# Shaping a minibinder against a HicB antitoxin

The target is a HicB family antitoxin from a type II toxin-antitoxin system in Eubacteriales, or possibly one domain of it.

Target sequence: MQELKVTVEIREENEWFVAVCEEYNLSVKGLTIEDALTELQRKLHEYLEDEQLSVNVSITFMIKMPV

Starting minibinder: NEEEEEEELDSLEFIVRYRPGGKSKVEIEVLFRSKKNGKLELQFEAENASDTEAIRAALRAALVFLGVPASKLDNMSASELYRLLKRVAAAQ

Structure prediction before any mutation:
């Protein structure tokens, strides 16, 4: 099984939460942290499936949230 | 230089380990910087946690470590916990 390490920054911008993953050039927004993270993971999962990488991949998220 | 930043907490960093689309054992290691307390590290595990529950657990753990009673954090979403964390960190 391959492990994929992914860094995600989650921050608040006005009324939105933004989740950014620079490694895969992904950026999403949501009204909640949950929505933003869920959408980011969905896009990453779609990318991995399109690249046929999802079969044997375990993902480790390093999450940073500015305070 | 005595004028170094006295900011209490700059960021919350934590690690969530899982497979895409599933639940697994989640390790949460909360790391944040504080001039007053140095580096704070908390480690705990959450089994069968979803992504959102891992984030909530990390935010909750940080708030409890900073002295917020756990009963005060019941029924708070991750977004609400994050906003509270920012207020509590600013008050340090």
């Amino acid at each position: 099984m391959q492990e994929l390490k992914v860094t995600v920054e989650i921050r608040e911008e006005n009324e939105w939460f933004v989740a950014v993953c620079e490694e895969y050039n992904l950026s999403v927004k949501g009204l909640t942290i949950e929505d933003a993270l869920t959408e980011l993971q969905r896009k990453l999962h779609e990318y991995l499936e399109d690249e046929q990488l999802s079969v044997n991949v375990s993902i480790t998220f390093m999450i940073k949230m500015p305070v | 230089n005595e004028e170094e930043e006295e900011e209490e907490l700059d960021s919350l960093e934590f690690i969530v380990r899982y497979r895409p689309g599933g639940k697994s054992k989640v390790e949460i290691e909360v790391l944040f910087r504080s001039k007053k307390n140095g580096k704070l590290e908390l480690q705990f595990e959450a089994e069968n946690a979803s992504d959102t529950e891992a984030i909530r657990a990390a935010l909750r753990a940080a708030l409890v470590f900073l002295g917020v009673p756990a009963s005060k954090l019941d029924n708070m979403s991750a977004s609400e916990l994050y906003r509270l964390l920012k207020r509590v960190a600013a008050a340090q």

At the site, the binder's first strand pairs with a target strand that includes Phe61, Ile63 and Met65. Its second helix meets a target helix bearing Ile33, Glu34, Leu37 and Gln41, while its fourth reaches target Glu12, Phe17, Ile33 and Val67.

All structures and binding effects here are computed, not measured in a laboratory. Each variant is made from the working design, the best so far, and its replacements are kept only if it improves on that design.

## The helices around target Ile33

Say we give the binder glutamine in place of Arg17, arginine in place of Tyr82 and asparagine in place of Arg83. Arg17 touches target Thr60, Tyr82 nestles among target Phe17, Ile33, Met65 and Pro66, and Arg83 forms a salt bridge with target Glu12. Gain, loss or no real change?

Result: A large predicted loss, with no reliable placement on the target. Removing an aromatic anchor and a salt bridge together is a plausible cause.

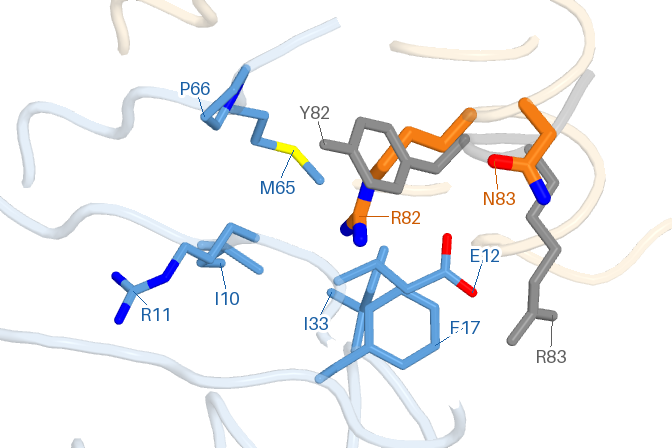
Arginine at binder position 82 and asparagine at 83, overlaid on the earlier pose, with old side chains gray, new ones orange and target residues, including Glu12, Phe17 and Ile33, blue. In every panel, a dashed line is a polar contact in that particular model; some don't hold up in repeat predictions, and the text doesn't count them.

Binder Leu59 grazes target Met65, Ala78 meets target Ile33 and Glu34, and Leu85 rests on target Val67. Does it help or hurt to put glutamate in place of Leu59, leucine in place of Ala78 and methionine in place of Leu85?

Result: It hurts predicted binding, and the bound arrangement is uncertain. A charge in oily surroundings or crowding at position 78 could be responsible.

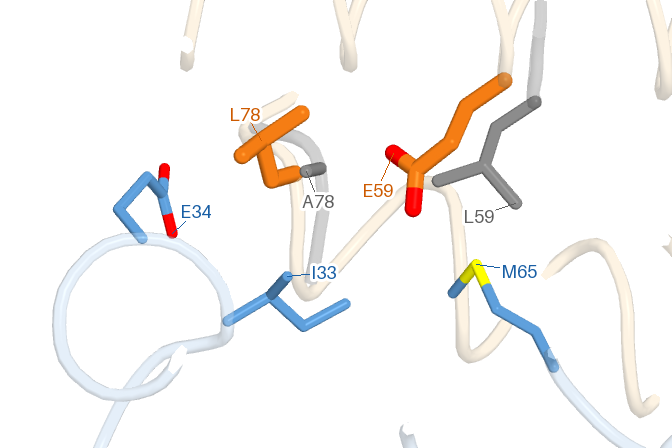
Leucine at binder position 78 and glutamate at 59, with target Ile33, Glu34 and Met65.

Binder Ile55 lies against target Ile33 and Leu37, and binder Tyr82 shares that Ile33. Tyrosine in place of Ile55 and tryptophan in place of Tyr82: good idea or bad?

Result: Bad idea; predicted binding drops sharply, and no convincing complex emerges. Both side chains grow, perhaps beyond the available room.

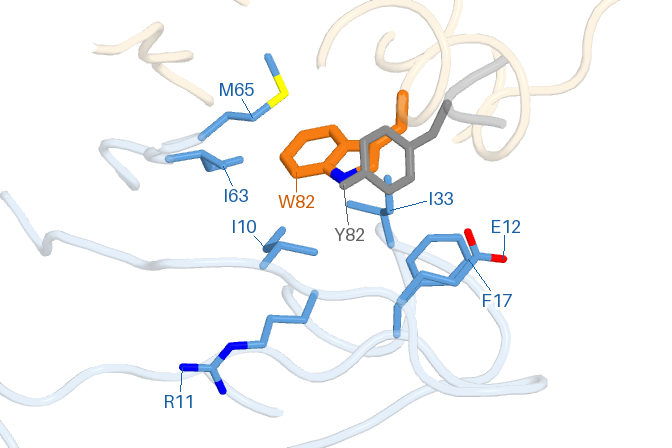
Tryptophan at binder position 82, with target Phe17, Ile33, Ile63 and Met65.

## The paired strands and their neighbors

Is binding preserved, improved or reduced with valine in place of Pro20, alanine in place of Gly21 and lysine in place of Thr52? Binder Pro20 brushes target Val57, Gly21 has no regular partner, and Thr52 touches target Glu34.

Result: Preserved, in the prediction. The binder shifts, Val20 makes a backbone hydrogen bond with target Ile59, and Lys52 stays against target Glu34. Backbone bonds to target Met65 and Val67 disappear, possibly cancelling any benefit.

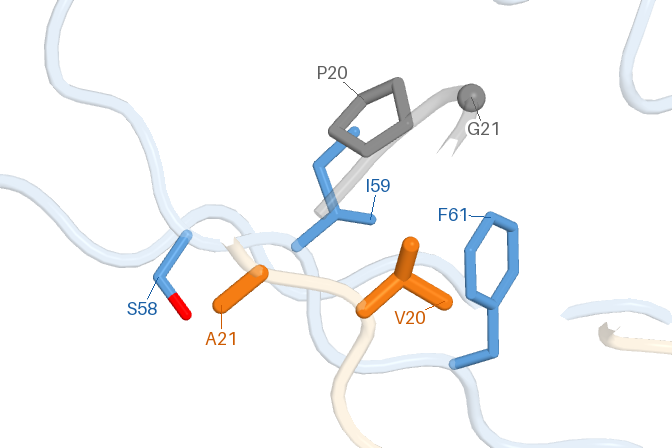
Valine at binder position 20 and alanine at 21 beside target Ser58, Ile59 and Phe61, with the old binder overlaid on the new pose.

Binder Phe14 covers target Ile63 and Met65, Tyr18 touches target Phe61 and hydrogen-bonds to target Gln41, and Leu59 skims target Met65. Suppose we put isoleucine in place of Phe14, histidine in place of Tyr18 and tryptophan in place of Leu59. Gain, loss or no real change?

Result: A predicted loss. Without a dependable structure the cause is unclear, though position 59 may suit leucine better than a bulky or charged residue.

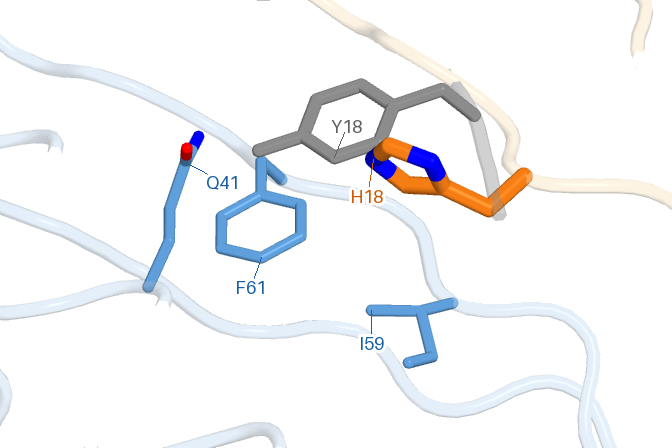
Histidine at binder position 18, with target Gln41, Ile59 and Phe61.

Do lysine in place of Pro20, alanine in place of Ile55 and methionine in place of Tyr82 help or hurt? The binder's proline hardly reaches target Val57, while the other two press on target Ile33.

Result: They hurt predicted binding badly, leaving no trustworthy pose. Every variant replacing Tyr82 has fallen far behind, suggesting that its ring and its hydrogen bond to the target's Pro66 backbone matter, although it never changes alone.

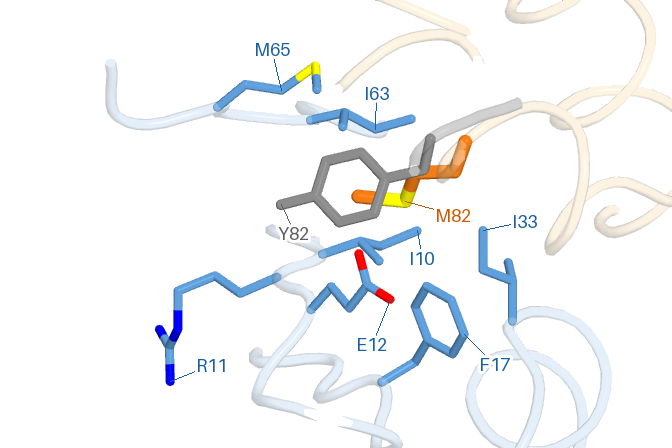
Methionine at binder position 82, with target Phe17, Ile33 and Met65.

Binder Tyr18 contacts target Gln41, Ile59 and Phe61, and Thr52 leans on target Glu34. Is histidine in place of Tyr18, with lysine in place of Thr52, a good idea or a bad one?

Result: Neither, really; predicted binding holds steady. His18 makes a backbone hydrogen bond to target Ser58, and Lys52 adds a hydrogen bond to target Thr38. These may offset the lost tyrosine contacts.

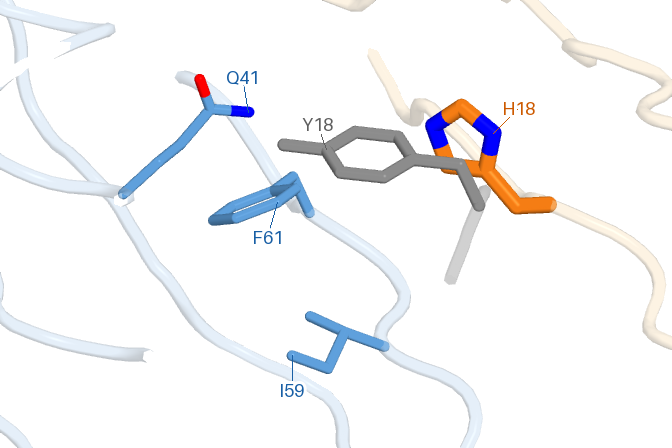
Histidine in place of binder Tyr18, near target Gln41, Ile59 and Phe61.

Binder Ser11 lightly touches the target's last three residues, and Phe14 sits on target Ile63 and Met65. Is binding preserved, improved or reduced with asparagine in place of Ser11 and valine in place of Phe14?

Result: Preserved, as modelled. Asn11 has no lasting contact, Val14 only grazes target Ile63, and binder Asp10 loses its backbone bond to target Val67. The thinner contacts do not explain the unchanged outcome.

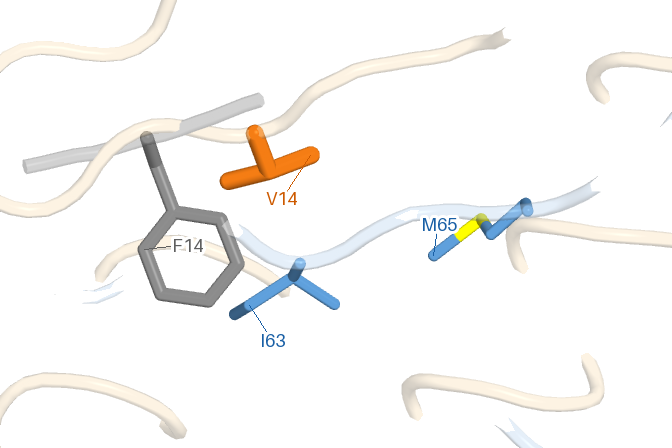
Valine at binder position 14, with target Ile63 and Met65.

Say we put glycine in place of Leu12 and valine in place of both Glu13 and Phe14. Binder Leu12 and Phe14 pair with the backbones of target Met65 and Ile63, while Glu13 forms a salt bridge with target Lys64. Gain, loss or no real change?

Result: A predicted gain, and this becomes the working design. The strand pairing slides by two residues: binder Gly12, Val14, Val16 and Tyr18 now bond to target Val67, Met65, Ile63 and Phe61, respectively. Binder Val13 rests on target Pro66. Valine's preference for strands and glycine's flexibility may together favor this alignment.

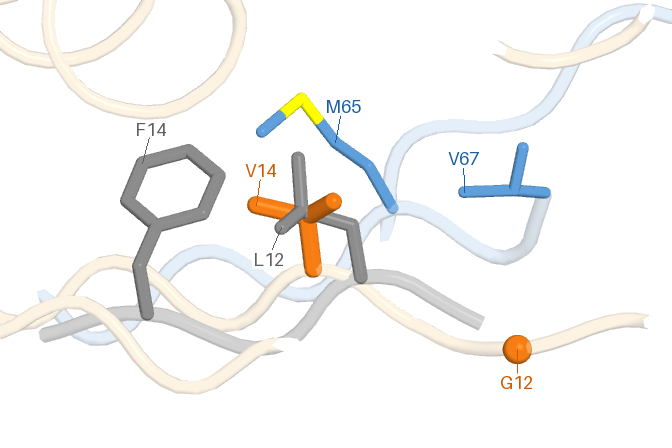
Valine at binder position 14 and glycine at 12 beside target Met65 and Val67, with the old binder overlaid on the new pose.

## The patch around target Glu12

Binder Ser11 brushes target Val67, Arg19 touches target Thr60, and Lys86 reaches target Val67 while forming a salt bridge with target Glu12. Do lysine in place of Ser11, glutamate in place of Arg19 and arginine in place of Lys86 help or hurt?

Result: Neither, by prediction. Arg86 keeps both contacts, probably because it is also long and positive, while Lys11 and Glu19 find no stable partners. The pose shifts, exchanging backbone bonds at binder Gly12 and Val14 for one between binder Leu40 and target Val67.

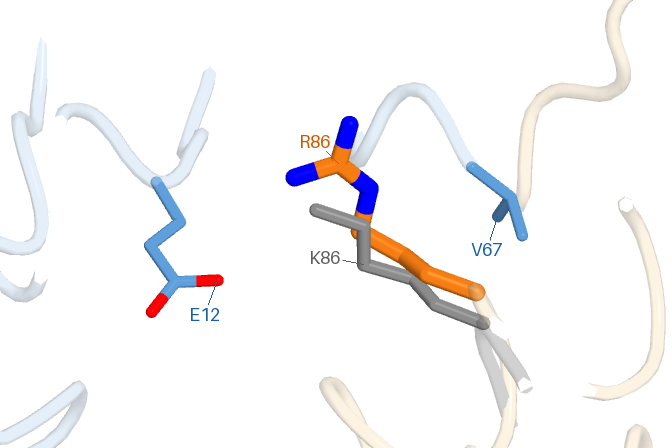
Arginine at binder position 86, with target Glu12 and Val67.

How about isoleucine in place of both Val14 and Ser79, with glutamate in place of Lys86? Binder Val14 pairs with target Met65, Ser79 hydrogen-bonds to target Ile33 and Glu34, and Lys86 attracts target Glu12. Good idea or bad?

Result: Bad idea; expected binding falls steeply, with no clear docking position. Glutamate probably repels target Glu12, and isoleucine cannot supply serine's side-chain hydrogen bonds, but these effects cannot be separated.

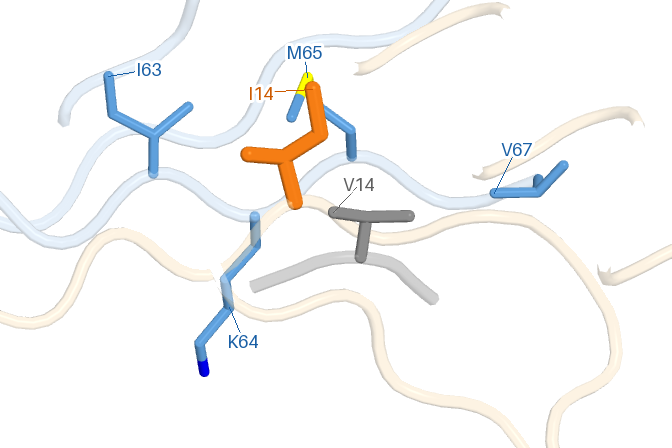
Isoleucine at binder position 14, overlaid on the earlier pose, with target Ile63, Lys64, Met65 and Val67.

Binder Arg83 lies on target Phe17 and pairs with target Glu12, while Leu85 touches target Val67. Is binding preserved, improved or reduced with glutamate in place of Arg83 and isoleucine in place of Leu85?

Result: Greatly reduced in the prediction, which offers no credible complex. Again an acid replaces a positive partner of target Glu12, making repulsion a likely contributor.

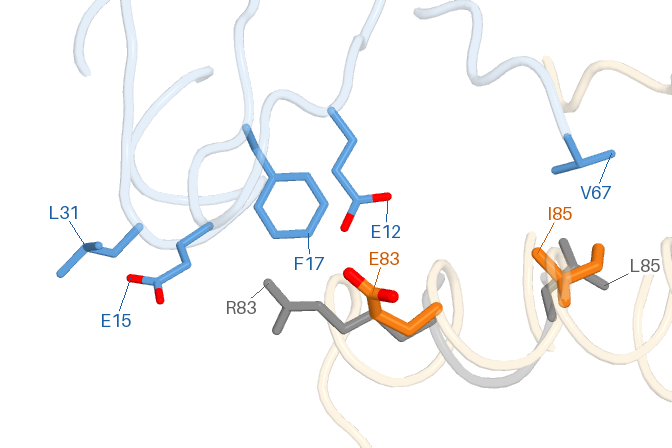
Glutamate at binder position 83 and isoleucine at 85, with target Glu12, Phe17 and Val67.

## Across the face, from target Gln41 to Phe17

Binder Asp51 hydrogen-bonds to target Gln41, and Thr52 touches target Glu34. Say we engineer proline in place of Asp51 and alanine in place of Thr52. Gain, loss or no real change?

Result: A large predicted gain, and both replacements join the working design. Pro51 settles against target Leu37 and Phe61, and Ala52 keeps the contact with target Glu34. Binder Ile55 and Tyr82 pick up packing on target Ile33 and Val67, respectively. A nonpolar ring plausibly suits this oily patch better than aspartate, though helix-friendly alanine may contribute too.

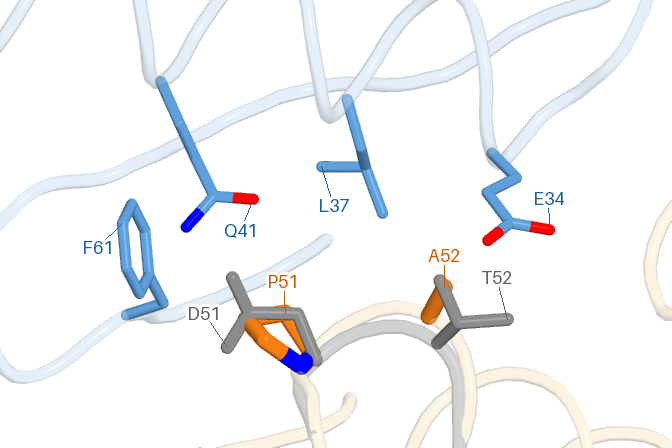
Proline at binder position 51 and alanine at 52, with target Glu34, Leu37, Gln41 and Phe61.

Binder Ile55 now touches target Ile33, Ile63 and Met65, and Ala78 also meets target Ile33. Do valine in place of Ile55 and serine in place of Ala78 help or hurt?

Result: Neither; computed binding is about the same. Val55 contacts target Leu37, Ile63 and Met65, and Ser78 stays on target Ile33. Such modest size changes apparently leave enough packing intact.

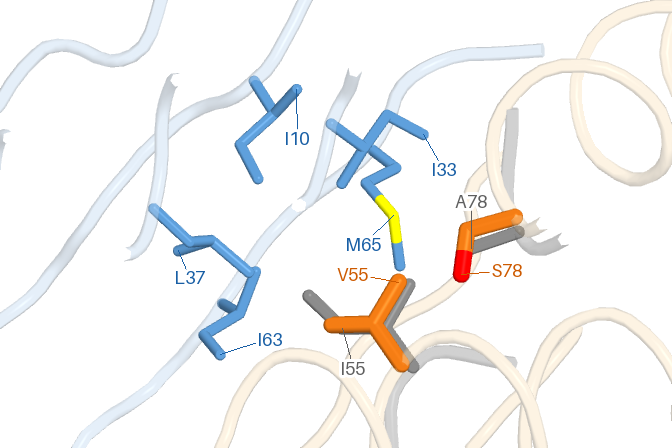
Valine at binder position 55 and serine at 78, with target Ile33, Leu37, Ile63 and Met65.

Consider alanine in place of Glu7, aspartate in place of Arg17 and valine in place of Ile55. Binder Glu7 has no consistent target contact, Arg17 rests on target Met62, and Ile55 touches target Ile33, Ile63 and Met65. Good idea or bad?

Result: Bad idea; predicted affinity plunges. Asp17 only skims target Thr60 and Phe61, Val55 retains target Ile63 and Met65, and Ala7 remains unengaged. Binder Tyr82 loses target Val67. Since Val55 is tolerated in the previous variant, suspicion falls on aspartate, which is short and poorly suited to strands.

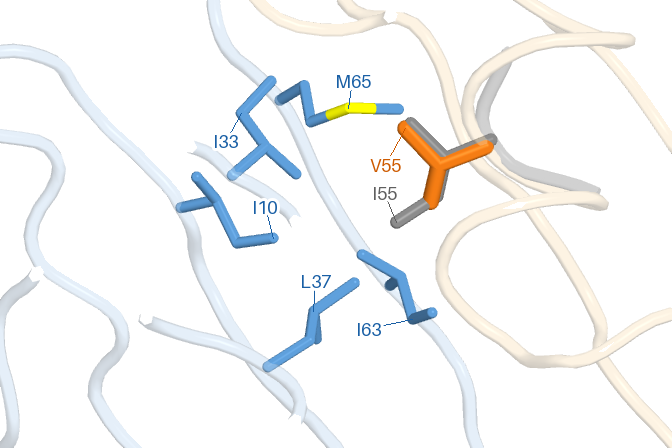
Valine at binder position 55, with target Ile33, Leu37, Ile63 and Met65.

Is binding preserved, improved or reduced if alanine in place of Glu7 and valine in place of Ile55 come instead with asparagine in place of Ser79? The binder's serine touches target Phe17 and hydrogen-bonds to the backbone of target Ile33.

Result: Improved, as predicted binding goes, and all three enter the working design. Asn79 contacts target Phe17 and Thr32 and hydrogen-bonds to the backbones of target Leu31 and Ile33. Ala7 and Val55 behave as before, so asparagine's longer polar reach is a likely, though unisolated, contributor. The comparison also points to Asp17 as the source of the preceding loss.

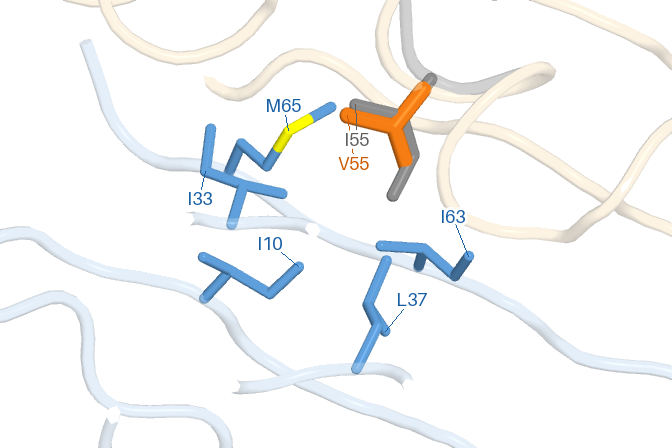
Valine in place of binder Ile55, near target Ile10, Ile33, Ile63 and Met65.

Binder Ile15 lies on target Met62, Arg83 engages target Glu12 and Phe17, and Leu85 meets target Val67. Suppose we put valine in place of Ile15 and methionine in place of both Arg83 and Leu85. Gain, loss or no real change?

Result: A large predicted loss. Met83 keeps target Phe17 but forms no salt bridge, Val15 scarcely reaches target Thr60 and Phe61, and Met85 moves to target Met65. The missing charge and looser strand packing may both matter.

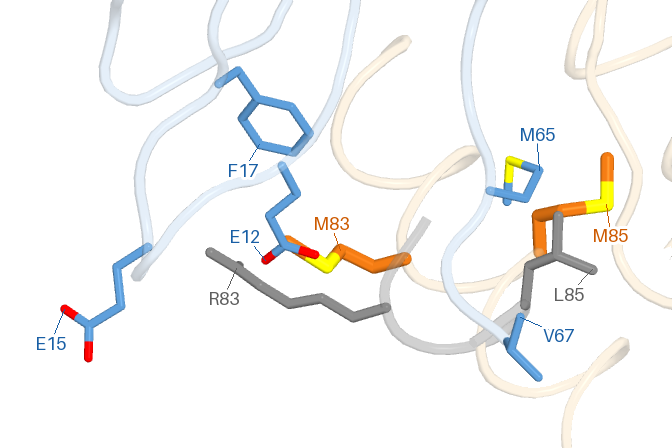
Methionine at binder positions 83 and 85, with target Glu12, Phe17, Met65 and Val67.

## The whole interface

The best design carries Ala7, Gly12, Val13, Val14, Pro51, Ala52, Val55 and Asn79. Its interface is confidently modelled, and its predicted binding is far better than the starting design's.

Final sequence: NEEEEEAELDSGVVIVRYRPGGKSKVEIEVLFRSKKNGKLELQFEAENASPAEAVRAALRAALVFLGVPASKLDNMSANELYRLLKRVAAAQ

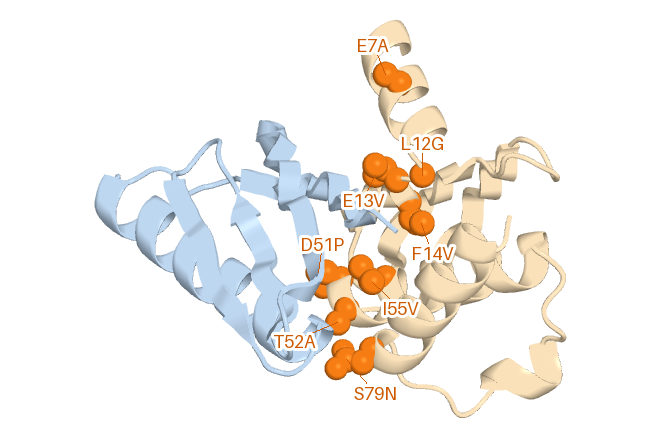
The final complex, with the target pale blue, the binder pale orange and side chains that differ from the start as orange spheres.

The predictions favor a binder strand paired along target Phe61 to Val67, with glycine at binder position 12, valines at 13 and 14, and Ile15 and Arg17 covering target Met62. On the binder's second helix, they favor compact nonpolar residues: proline at 51 against target Phe61, alanine at 52, and valine or isoleucine at 55.

On the binder's fourth helix, they favor a small residue at 78, a hydrogen-bonding asparagine at 79, tyrosine at 82 against target Phe17 and Ile33, leucine at 85 on target Val67, and positive side chains at 83 and 86 facing target Glu12.

Because the replacements come in groups, individual preferences remain inferences. With that caution, the predictions argue against acids facing target Glu12, aspartate at binder position 17, bulky aromatics at 55 or 59, and giving up binder Tyr82 or Arg83.